# Swapping side chains in a nanobody against a YybH family protein

Our target was a YybH family protein from an unclassified Thioalkalivibrio.

Target sequence: MATFPSPQSAEAAFYEAFQAGDPQGMREVWHDSDECVCIHPGGERLQGTDVILESWDDILPGMRGVVVHRTQVTAIPGDDLVLHVLRENLYVHGERRGVMLATNGYRQVGDSWRMVLHHASPDPEPAPEWPTGGMH

Starting nanobody, numbered sequentially along the chain: QVQLVESGGGLVQAGGSLRLSCAASGSTFSALNMGWYRQAPGKERELVAAIIAFIDYPYYADSVKGRFTISRDNAKNTVYLQMNSLKPEDTAVYYCAAKRFAGSERYWGQGTQVTVSS

Here is the predicted structure of the unmutated complex.
Amino acid sequence: MATFPSPQSAEAAFYEAFQAGDPQGMREVWHDSDECVCIHPGGERLQGTDVILESWDDILPGMRGVVVHRTQVTAIPGDDLVLHVLRENLYVHGERRGVMLATNGYRQVGDSWRMVLHHASPDPEPAPEWPTGGMH
Amino acid sequence: QVQLVESGGGLVQAGGSLRLSCAASGSTFSALNMGWYRQAPGKERELVAAIIAFIDYPYYADSVKGRFTISRDNAKNTVYLQMNSLKPEDTAVYYCAAKRFAGSERYWGQGTQVTVSS
Repeated sequence: MATFPSPQSAEAAFYEAFQAGDPQGMREVWHDSDECVCIHPGGERLQGTDVILESWDDILPGMRGVVVHRTQVTAIPGDDLVLHVLRENLYVHGERRGVMLATNGYRQVGDSWRMVLHHASPDPEPAPEWPTGGMH
Repeated sequence: QVQLVESGGGLVQAGGSLRLSCAASGSTFSALNMGWYRQAPGKERELVAAIIAFIDYPYYADSVKGRFTISRDNAKNTVYLQMNSLKPEDTAVYYCAAKRFAGSERYWGQGTQVTVSS
């Protein structure tokens, strides 16, 4: 089982698993707990790691080839619980196809930080990206 | 329950074009992954094209790439399949399918016949 020494490293692993369509990587990032909550865009509230990971098994195959560029990251610090509020800019073949507003929560579990919360929803008024050709 | 109603099928000569439509109801349309499948006589149903909720990311089977285009209009709760340069091999019943972005259950329309004559 991978170890994430910081909330930032857990978050990087989460988005790496997302972009790669990697169910095993996604399982490693989530805490194994009934406290975990996930709300996907347009979806119902999911509680408990098993249900959450089942939902990612359904989503991840369609995410291959989507690149997530994170912007406007606000960290709300805590001792053993940290929240990140951010924009997920979703790119396909270098074009931004969508923007999600996300709240991600990470809990320290032993020597590792693990995800306990993911809540994403579409950004209703995404800022224009001008010029889009400079995206990296 | 998601309900799907296809239209636009018919008879067309090889090289011609058709546009299929699928109207969806019974769930928030923008949160649905939408797709088109086809089934020719004596063959298994196969995925032709799909479009992912929220990001409009299209997928195409190799046999239709460059000839078919999937698109969606969220204001009309409708997904389209534009079929160009049709071949007799495209003859099939075409089915609209939907799946909630974060769900496993797939919903099916009744199908619409496309017949391409040589």

Every structure and outcome here came from computation, and none was measured in the laboratory.

## 1. K99Y and S104Y

We began in CDR3 with K99Y and S104Y, which gave a large predicted loss. The binder's Lys99 and Ser104 had only grazed target Asp58. With two tyrosines, the nanobody could not be placed reliably, so there were no new contacts to explain why. The starting design remained our template, the best so far.

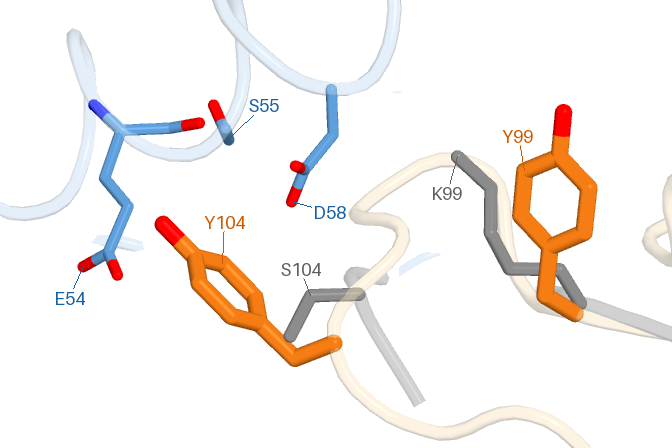
K99Y and S104Y are overlaid on the template's pose near target Glu54, Ser55 and Asp58, with old side chains gray, new ones orange and target residues blue. These views use one predicted model apiece and draw its polar contacts as dashes; some don't hold up in repeat predictions, and the text doesn't count them.

## 2. Y57N and Y59F

With Y57N and Y59F in CDR2, predicted affinity rose. The smaller Asn57 rested against target Val92 as tyrosine had, suggesting that the ring was dispensable. Phe59 brushed target Gly62 and Arg64, where Tyr59, with its extra hydroxyl, had made no lasting contact. Both swaps entered the template.

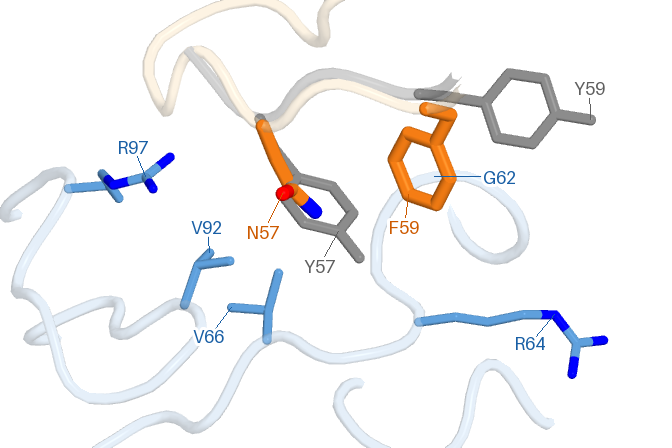
Y57N and Y59F appear with target Gly62, Arg64 and Val92.

## 3. N57F and F101W

Pairing N57F with F101W was predicted to weaken binding sharply. Binder Asn57 had touched target Val92, while Phe101 in CDR3 had lain against the target's hydrophobic Pro41, Ile59 and Met63. Both swaps added bulk, but without a trustworthy pose neither could be singled out. The template stood.

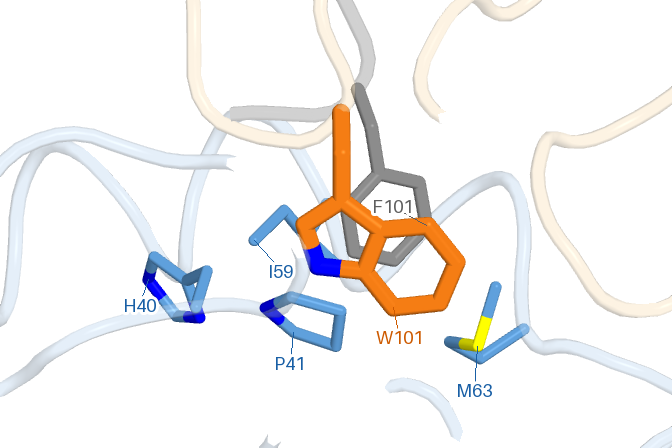
F101W is shown among target His40, Pro41, Ile59 and Met63.

## 4. I52Q, A102T and G103Y

The next candidate carried I52Q, A102T and G103Y, and predicted affinity fell steeply. In the template, CDR2's Ile52 skimmed target Gly62 and Met63, while CDR3's Ala102 met target His40 and Gly103 grazed target Asp58. Larger CDR3 residues may have fitted poorly, but the candidate's placement was uncertain. It was dropped.

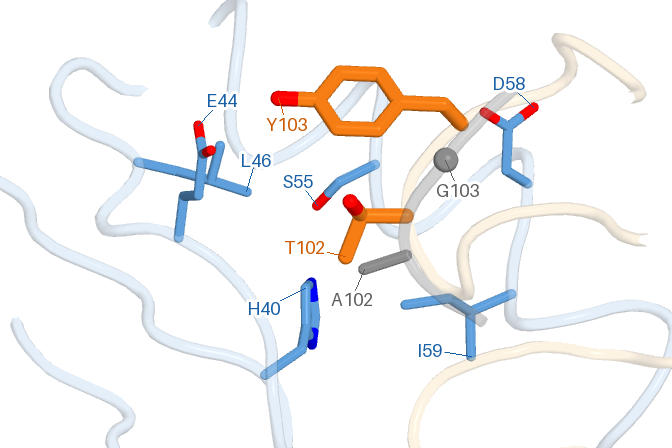
A102T and G103Y are drawn near target His40, Glu44 and Asp58.

## 5. K99A and S104R

K99A and S104R left predicted affinity essentially unchanged. The binder's Arg104 lay against target Glu54 and formed a salt bridge with Asp58, while Ala99 gave up lysine's faint contact with that aspartate. Exposed charge pairs compete with water, which may be why the bridge brought no net benefit. Neither swap was kept.

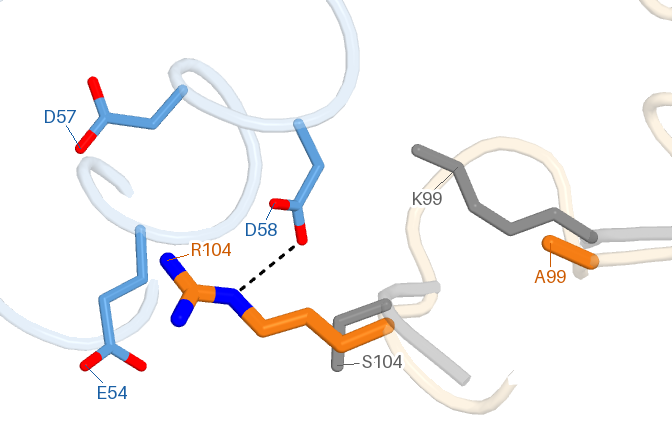
K99A and S104R appear beside target Glu54, Asp57 and Asp58.

## 6. F54V and G103H

A large predicted loss followed F54V and G103H. CDR2's Phe54 had covered target Pro41, Met100 and Pro122, a nonpolar patch that valine may have been too short to span. However, histidine also added bulk to CDR3, and no dependable pose emerged. We stayed with the template.

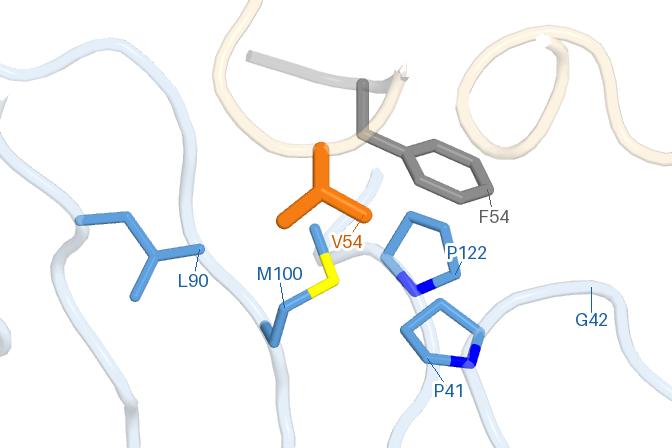
F54V is shown with target Pro41, Met100 and Pro122.

## 7. P58T

P58T, alone in CDR2, produced a predicted gain. Pro58 had brushed target Arg97, whereas Thr58 made no persistent contact. Its neighbour Asn57, however, gained a hydrogen bond to the backbone of target Gly62. Removing proline's rigid ring perhaps let the loop settle differently. This candidate became the template.

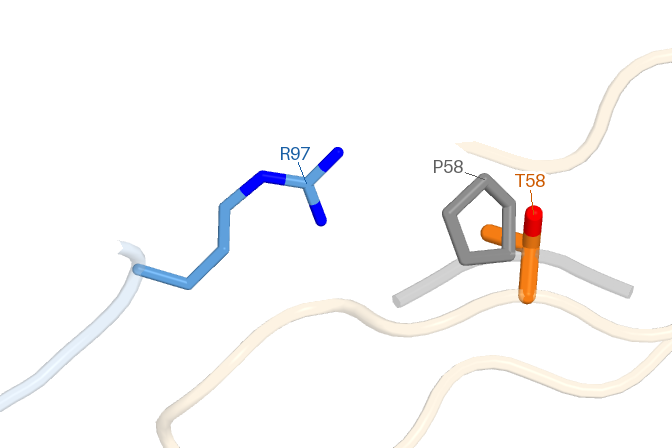
P58T is drawn beside target Arg97.

## 8. F54W and A102L

Predicted affinity fell a long way with F54W and A102L. Both enlarged binder residues already in contact, Phe54 at the target's Pro41 patch and Ala102 at target His40. Crowding was plausible, though no reliable complex was available to show it. Both swaps were discarded.

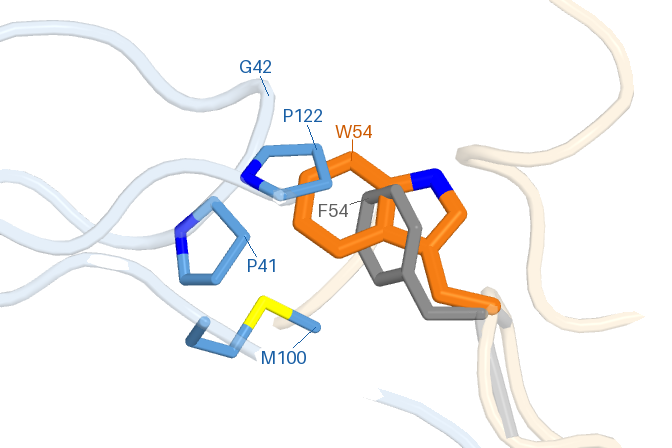
F54W is overlaid on the template's pose near target Pro41, Met100 and Pro122.

## 9. I55T and G103R

Together, I55T and G103R were predicted to weaken binding greatly. CDR2's Ile55 had nestled against target Met63, Leu90 and Arg97. Threonine retained only the Leu90 contact and the backbone hydrogen bond to Arg97. Binder Arg103 formed a salt bridge with target Glu44, but the lost hydrophobic packing may have mattered more. The template held.

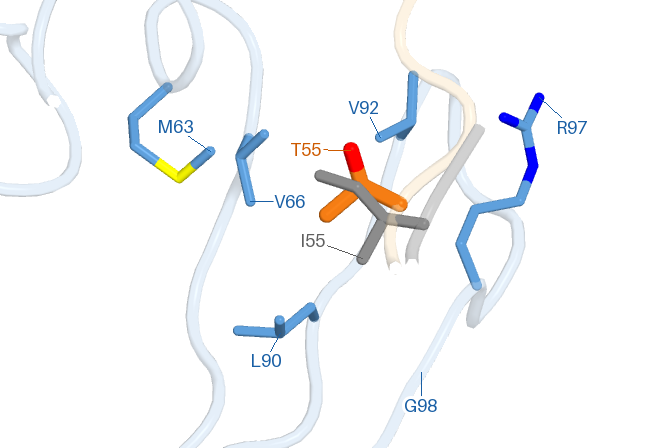
I55T appears among target Met63, Leu90 and Arg97.

## 10. I52T, A102G and R106T

I52T, A102G and R106T brought a predicted gain. Binder Thr52 kept isoleucine's contact with target Gly62, and CDR3's position 106 stayed off the interface. Gly102 traded alanine's packing against target His40 for light touches on His40, Ser55, Asp58 and Ile59. CDR2 actually lost contacts with target Val92, Arg97 and Pro122, so the contacts did not explain the result. All three swaps were carried forward.

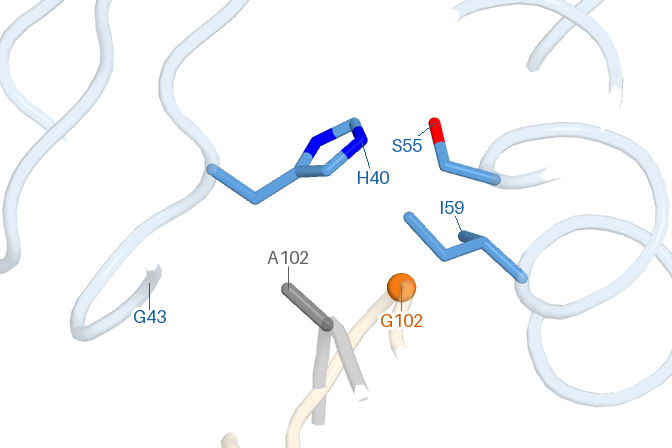
A102G is shown near target His40, Ser55 and Ile59.

## 11. T52S and G102P

T52S with G102P gave a large predicted loss. Serine removed a methyl group beside target Gly62, and proline constrained CDR3 near target His40. That loop may have needed a shape proline could not adopt, but the pose was too uncertain to tell. Neither swap survived.

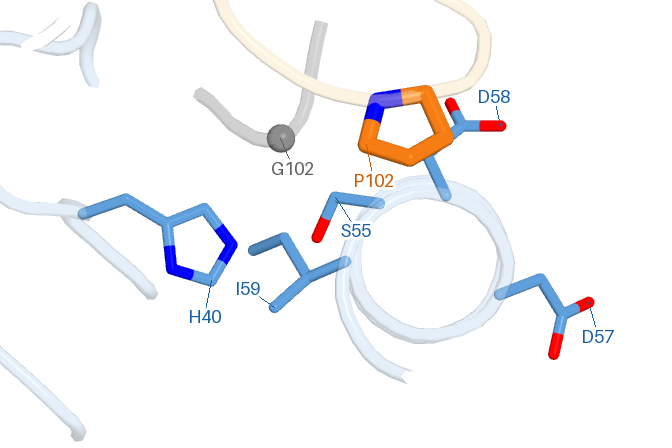
G102P is overlaid on the template's pose beside target His40, Asp58 and Ile59.

## 12. G102A

When G102A alone restored the original alanine, predicted affinity fell. Binder Ala102 again pressed on target His40, and the lost CDR2 contacts returned, but binder Phe101 lost target Met63. This isolated glycine's advantage, which perhaps lay in letting the neighbouring ring seat well. The template kept Gly102.

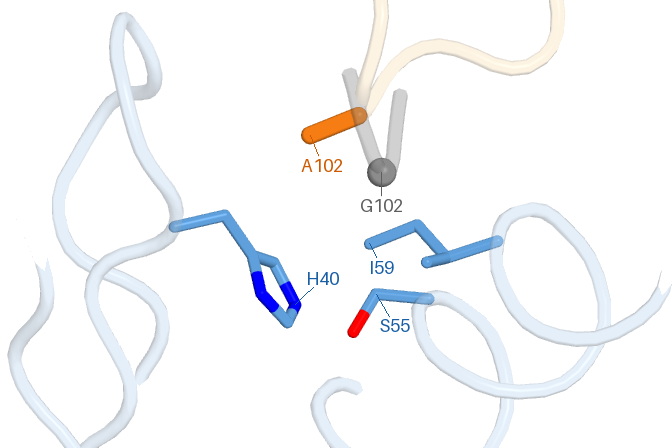
G102A is drawn with target His40, Ser55 and Ile59.

## 13. R100L and F101W

The CDR3 swaps R100L and F101W were predicted to strengthen binding. Trp101 kept phenylalanine's contacts with target His40, Ile59 and Met63, and exchanged Pro41 for Phe18. Binder Leu100 grazed target Gly42, where arginine had made no regular contact. Elsewhere, binder Lys99 gained a salt bridge with target Asp58, while Thr52 eased off target Gly62.

The larger ring plausibly filled this hydrophobic site better, suggesting that candidate 3 had suffered from N57F or from its different loop context. Both swaps joined the template.

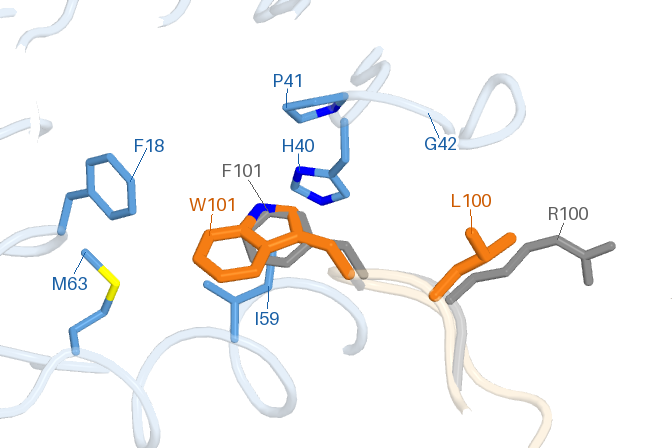
R100L and F101W appear with target Phe18, His40, Gly42, Ile59 and Met63.

## 14. T52N, D56G and G103H

With T52N, D56G and G103H, predicted affinity fell sharply. The original binder residues had only lightly touched target Gly62, Arg97 and Asp58, respectively. No convincing placement was found, leaving the cause unresolved and the template unchanged.

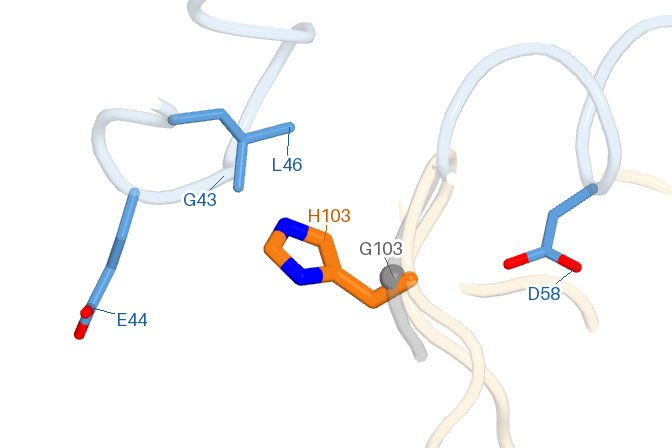
G103H is shown near target Gly43, Glu44, Leu46 and Asp58.

## 15. F54L and G103Y

F54L and G103Y produced a large predicted loss. Binder Leu54 kept target Met100 and reached Leu90, but lost Pro41 and Pro122. Binder Tyr103 hydrogen-bonded to the backbone of target His40 and Glu44 and lay against Gly43 and Leu46. Binder Thr28 and Ala31 now met the two prolines, suggesting a shifted fit that the new contacts did not repay. The candidate was set aside.

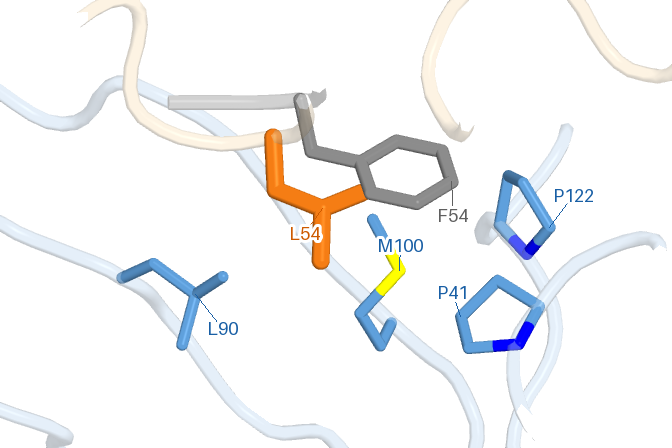
F54L is drawn among target Pro41, Leu90, Met100 and Pro122.

## The resulting design and its lessons

Candidate 13 was the best overall, with a large predicted gain over the start. It carried I52T, Y57N, P58T, Y59F, R100L, F101W, A102G and R106T.

Final sequence: QVQLVESGGGLVQAGGSLRLSCAASGSTFSALNMGWYRQAPGKERELVAAITAFIDNTFYADSVKGRFTISRDNAKNTVYLQMNSLKPEDTAVYYCAAKLWGGSETYWGQGTQVTVSS

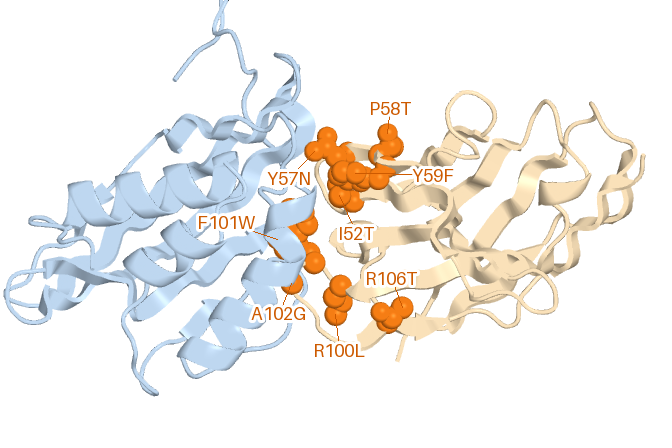
The final complex shows the target in pale blue, the binder in pale orange and the changed side chains as orange spheres.

So what did this target want? The predictions favored three hydrophobic binder anchors: Phe54 on target Pro41, Met100 and Pro122; Ile55 on target Leu90 and Arg97; and Trp101 on target Phe18, His40, Ile59 and Met63. Around them, they favored a small polar Asn57 bonding to the backbone of target Gly62 and Arg64, an aromatic Phe59 against those same residues, and a positive Lys99 opposite target Asp58. Single swaps supported threonine over proline at binder position 58 and glycine over alanine at 102.

The predictions argued against replacing binder Phe54, making Ile55 polar, going beyond alanine at 102, or putting bulk at Gly103, although each of those changes came with other swaps. Above all, added contacts alone did not guarantee a predicted gain.